Designing a minibinder for prophage minor tail protein Z

The binder covers a largely hydrophobic surface of prophage minor tail protein Z (GPZ), made up of helix faces, an exposed strand edge and the N-terminal segment. Nothing here has been tested at the bench: all structures and effects on binding are a model's predictions.

Target sequence: MRVTVTVGPGAAAFAAGLAALPPKAQRAMVEGLNEGGDKTRTPVRRDLRDQTDVKAYGSIVKRTDTKRAHPGKLSYEILGTGKGMPILEFRVSAGVRRPVTATPWGVAHTFARSFKTSGQGLLRARLGPGRMPIRALYGPSVAKEIVKDRTAAHFLADAAPRVEAAVMKRLARILP

Starting binder, a helix followed by three strands: MSRRLRRRLRRAARRALREARRLISSSDDPSVRLVFQFFPNGLFYFFEFEDGGEREFVGVRVD

In silico complex, binder last:
């Protein structure tokens, strides 16, 4: 399930634009998008790891999928997905079972009534004085973080020049 | 791409980012795309959010 917000052309304009290009120019644009896009993805992922302070870079990689350009699709996409990352994917207090202190966004928080569940890698907490209900605890969402200042700023600053350079290099080889 | 075009993209992108943050703030399971796309009239970049099957683009058309 996804929410799309736009101020630009709709789906019909997108489809028409793809169909109108000569095949050689379309290939140059596809290859340029993918080269420039790949070169932009690395800083985006690095920013996300830094913003969230999650322990493992792999936690960001698995929540940032890529949809590359291909013939008929002149776009490159980095898809940030998911609920917040489980709290135990962050640095936690050593050895202590309850309550647990962790550092989502690099800020230490002690999670009242929290405890680990065996074998699942989740931190849970009782919501009231009884044994139930309990809830799993989550921190930053990659989908929400990907539009925040540093990640978005690097994407805005870098993606266009990189894609443009990669495309123009390839178009120069094709044009007389 | 001209410097004027880059400035236009940046202004529209900031507006798009504000809208994006507003729309996903209450979502339990959001999905966001950073998109870079060629159209016949130029290069666009925008944010695409998907919730309930609707697709929307938040970006700028550059003349």

Each variant is made from and compared with the parent sequence, the best design so far. Its changes carry forward only if it becomes the new parent.

Problem: What happens with binder changes S31T in strand 1, P40G in a loop and E50M in strand 2?

Solution: They are predicted to diminish binding. Binder S31 only grazes target L79 to T81 and A143, while the other positions lack steady contacts. The variant cannot be placed reliably, which these sparse contacts do not explain.

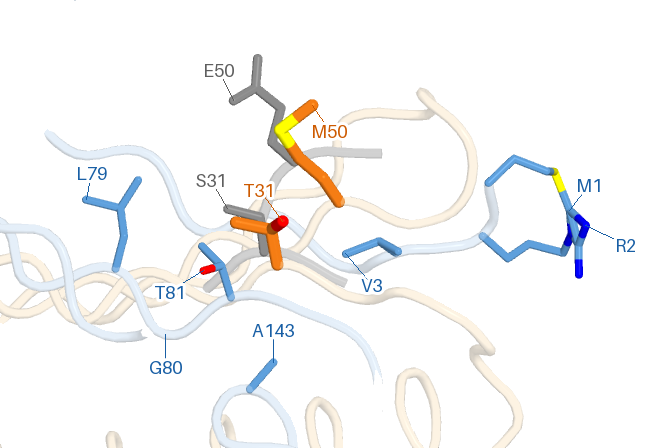
S31T and E50M with target M1 to V3 and L79 to T81, showing old side chains in gray, new ones in orange and target residues in blue. Each close-up shows one of several predicted models, with close polar atoms joined by dashes; the text goes by what most predictions agree on, which may be fewer bonds.

Problem: How do P30L, just before strand 1, and Q37N, within it, fare?

Solution: The result is a predicted loss. Binder P30 rests against target A143 and K144 and shares a backbone hydrogen bond with target G82; binder Q37 meets target S75. The variant's placement is uncertain, perhaps because proline's rigidity shapes the entry to the strand.

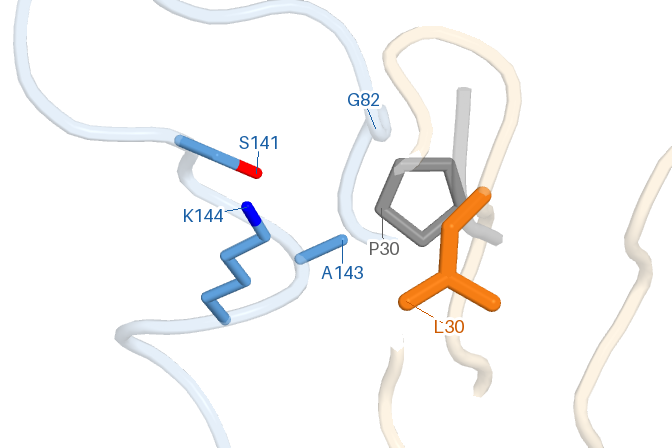
P30L with target G82, A143 and K144.

Problem: What follows from A13Q and L17R in the helix, with Y45P in strand 2?

Solution: A large predicted gain makes this the parent sequence. Binder Q13 reaches target L156 and A157, where alanine only brushed L156. R17 lies along target A152 and A153, whereas leucine met V147, and P45 keeps tyrosine's contacts with target F155 and L156. The binder shifts, giving up hydrogen bonds to target V147 and K144. Longer helix side chains and a compact proline may seat it better, though no change can be credited alone.

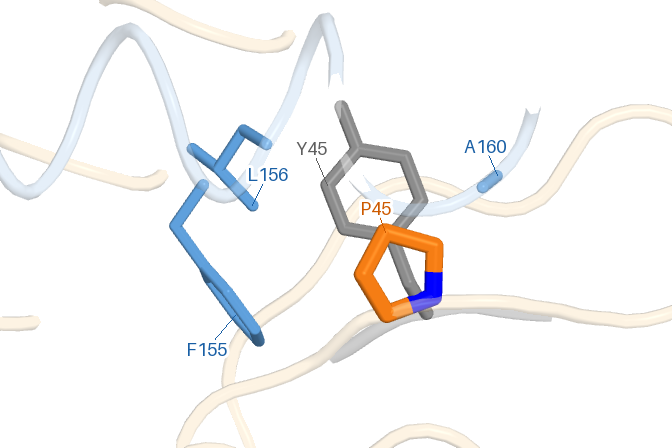
Y45P with target F155, L156 and A160.

Problem: What do F36M in strand 1 and R55L and R61P in strand 3 do?

Solution: Binding is predicted to diminish. Binder M36 keeps its backbone bond to target Y76 but loses the ring's contacts with target G37, T40 and F155, suggesting a less well filled pocket. P61, which has no amide hydrogen, loses arginine's backbone bond to target V5. Position 55 stays uninvolved.

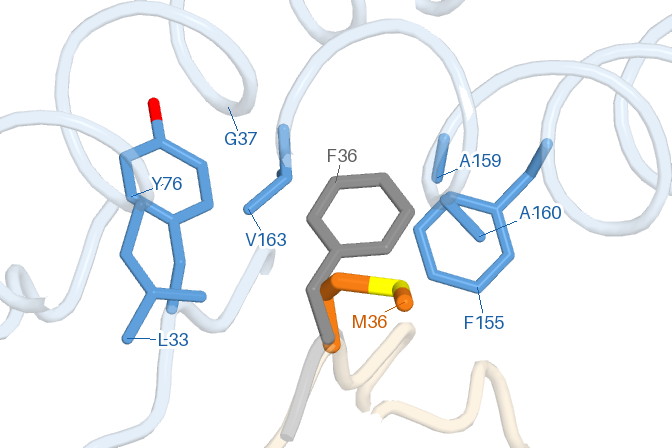
F36M with target G37, Y76, F155 and A159.

Problem: How does the binder respond to R15L and R17Y in the helix and E56K in strand 3?

Solution: It shows a predicted loss. Binder L15 drops arginine's contact with target V5, and K56 finds no steady partner. Y17 leaves target A153 for V147 to D149, adding a hydrogen bond. With contacts both made and broken, the cause is unclear.

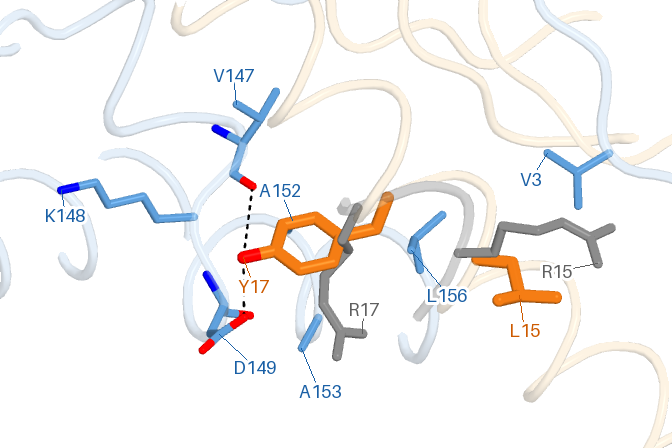
R17Y and R15L with target V3, V147, D149 and A153.

Problem: What about R21G in the helix, V35M in strand 1, and S27A and F39L in loops?

Solution: They are predicted to diminish binding sharply. In the parent, binder R21 lies against target V147 and K148, S27 hydrogen-bonds to target K144, V35 meets target E77 and F39 meets target F14. No dependable complex emerges for the variant; glycine may both remove packing and loosen the helix.

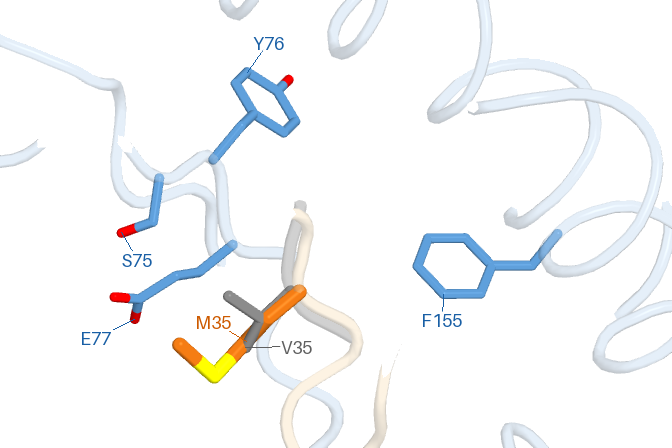
V35M with target S75, Y76 and E77.

Problem: What comes of Q13L in the helix with L34F and F36A in strand 1?

Solution: The predicted loss is large. Binder A36 retains only its backbone bond to target Y76, and L13 lets go of target A157. F34 adds target T151 and A152, but that apparently cannot offset the space vacated at position 36.

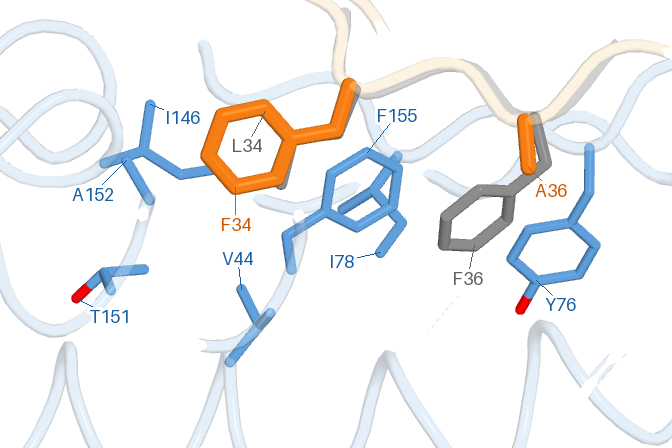
L34F and F36A with target V44, Y76, I146 and F155.

Problem: How do the loop changes D28P, D29N and F39T fare with F57M in strand 3?

Solution: They are predicted to boost binding and enter the parent sequence. Binder F57 had no steady contact, whereas M57 nestles against target A11 and F14 and forms a backbone hydrogen bond with target G8. Flexible methionine may fit the N-terminal segment better than a rigid ring, although it is not tested alone. The changed loop positions keep their former contacts.

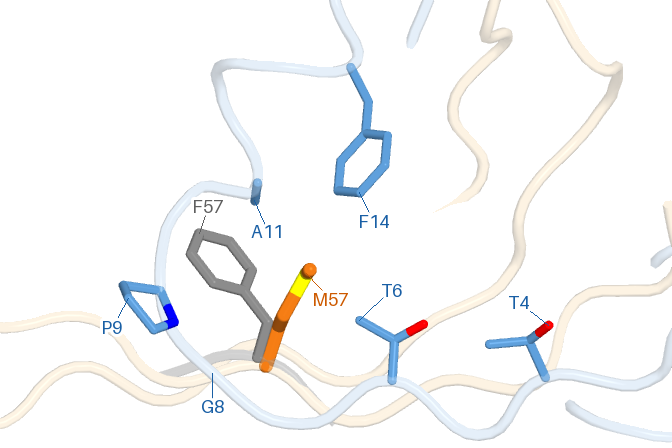
F57M with target G8, A11 and F14.

Problem: What is the effect of R17K in the helix, F38Y in strand 1, and F44Y and F46M in strand 2?

Solution: These conservative changes bring a predicted loss. Binder Y38 loses target L33 and the backbone bond to target L74. K17 leaves target A153, Y44 leaves target F14, and M46 leaves target A11. The added hydroxyls may be poorly suited to such nonpolar surroundings.

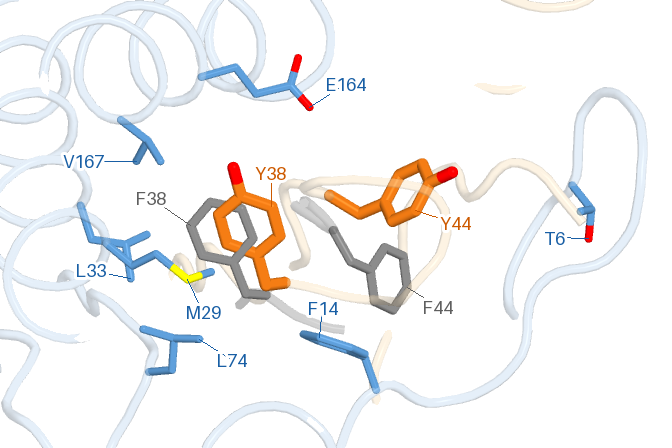
F38Y and F44Y with target F14, M29, L33 and L74.

Problem: What happens when strand 1 takes L34V and F36Y?

Solution: Predicted binding diminishes greatly, and the variant has no reliable placement. Binder L34 normally sits among target V44, I146 and F155. Valine may fall short of them, while tyrosine at position 36 may force a hydroxyl into a mostly hydrophobic pocket.

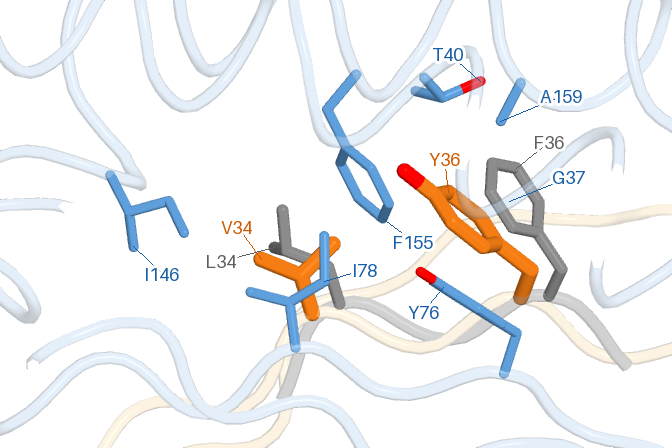
F36Y and L34V with target T40, Y76, I146 and F155.

Problem: What do L5H and A16G in the helix do alongside F36W in strand 1?

Solution: They give a large predicted loss. Binder L5 touches target M1 in the parent, and A16 is marginal to the interface. The new complex is uncertain, but tryptophan may overfill the pocket by target Y76 and F155, and glycine may weaken the helix.

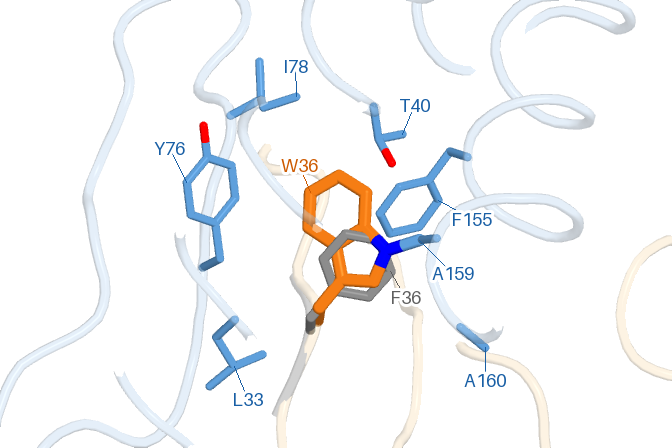
F36W with target T40, Y76, F155 and A159.

Problem: How does L34F fare with Q37A, also in strand 1, and E56M in strand 3?

Solution: The set is predicted to diminish binding substantially. Binder F34 adds packing against target I78 and T151, and M56 settles on target G8. However, A37 only skims target S75, and F36 loses target V163. Extra bulk at position 34 may disturb its neighbours' fit.

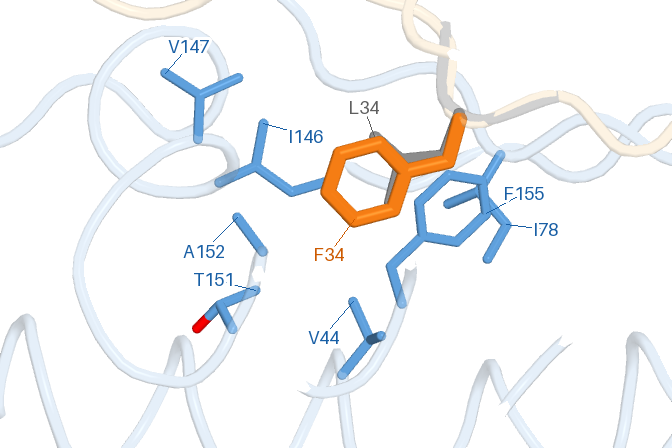
L34F with target V44, I78, T151 and F155.

Problem: What follows from A12K in the helix, F44M in strand 2, and M57A and D63N in strand 3?

Solution: A large predicted loss follows, with no trustworthy bound structure. Binder F44 and M57 both touch target F14 in the parent, so replacing them may release the N-terminal segment. A12 lies near target V3 and V5, and D63 holds target R2 through its backbone.

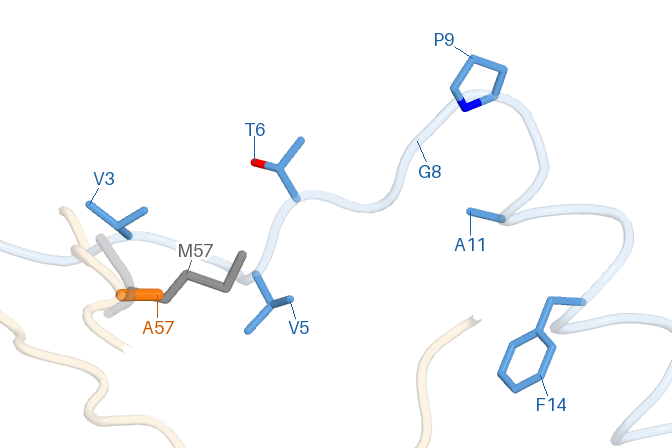
M57A with target G8, A11 and F14.

Problem: What about E19A and R21I in the helix, with R33Q and L34I in strand 1?

Solution: Binding is predicted to diminish steeply. Glutamine lacks the charge for binder R33's salt bridge with target E77, and isoleucine may fit leucine's pocket poorly. Binder R21 meets target V147 and K148, while E19 is peripheral. The variant's own contacts cannot be assigned with confidence.

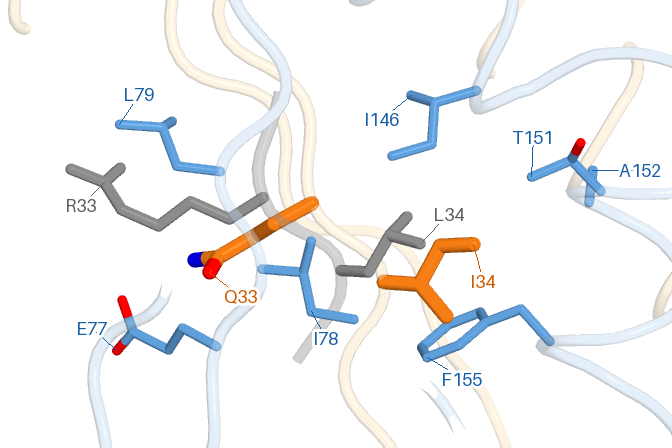
L34I and R33Q, laid onto the parent's pose, with target E77, I146 and F155.

Problem: What comes of S27F in the loop after the helix and E54R in strand 3?

Solution: A predicted gain carries both into the parent sequence. Binder S27 barely reached target K144, and neither new side chain contacts the target steadily, so direct contacts offer no explanation. Elsewhere, binder R17 gains target L156, V32 gains target I146 and F36 regains target G37, while other contacts lapse.

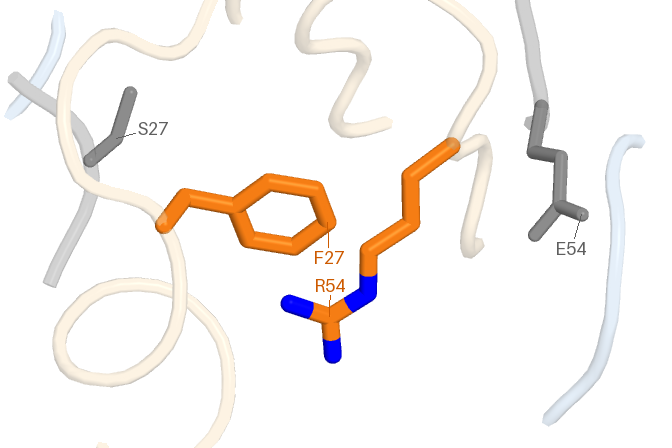
S27F and E54R, with no target residue near enough to draw.

Problem: How do T39M, just after strand 1, and V58N in strand 3 fare?

Solution: They produce a large predicted loss and an unresolved placement. In the parent, binder T39 touches target F14 and V58 touches target V7. Polar asparagine probably suits that valine, and the strand itself, less well.

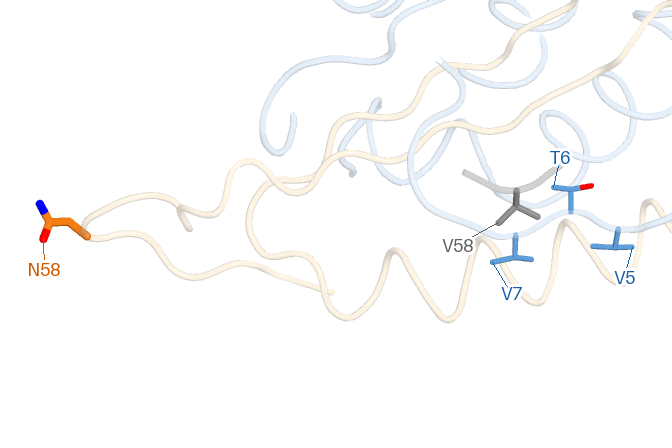
V58N, laid onto the parent's pose, with target V5, T6 and V7.

Problem: What is the effect of F38P in strand 1 and F44L in strand 2?

Solution: The pair is predicted to diminish binding greatly. Binder P38 still meets target M29 and L33, but loses target V163, V167 and the backbone bond to target L74, consistent with proline's missing amide hydrogen. L44 lacks phenylalanine's contact with target F14.

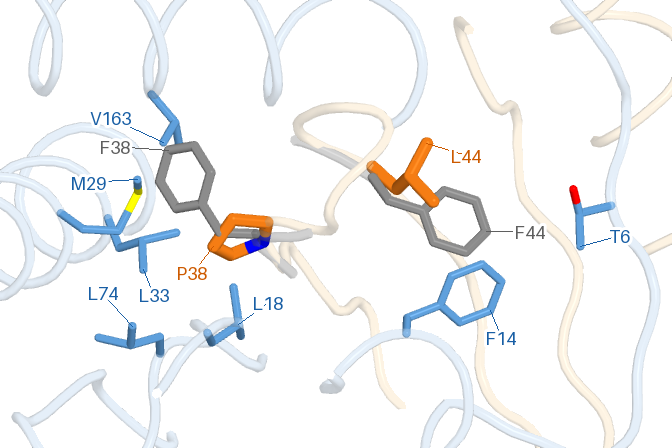
F38P and F44L with target F14, M29, L74 and V163.

The best design overall carries A13Q, L17R, S27F, D28P, D29N, F39T, Y45P, E54R and F57M, a large predicted gain over the start.

Final sequence: MSRRLRRRLRRAQRRARREARRLISSFPNPSVRLVFQFTPNGLFPFFEFEDGGRREMVGVRVD

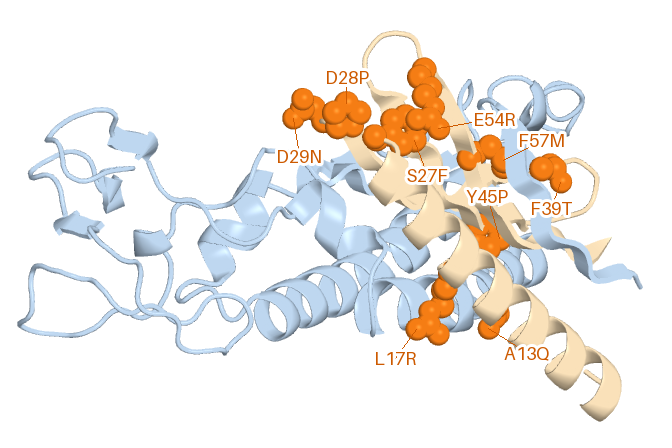
The final complex, with the target pale blue, the binder pale orange and side chains that differ from the start as orange spheres.

For this target, the predictions favor a binder strand that pairs with the backbone of target L74 to G80 and presents L34, F36 and F38 to the hydrophobic surface beside it, with binder R33 opposite target E77. They also favor nonpolar binder residues F44, M57 and V58 against the N-terminal segment, and Q13, R17 and a compact P45 along target A152 to L156.

Because changes come in groups, individual preferences remain inferences. Still, every variant that replaces binder L34, F36, F38 or F44 shows a predicted loss. The predictions argue against resizing those side chains or adding hydroxyls to them, and against proline where strands pair with the target, glycine in the helix and a polar residue at binder position 58.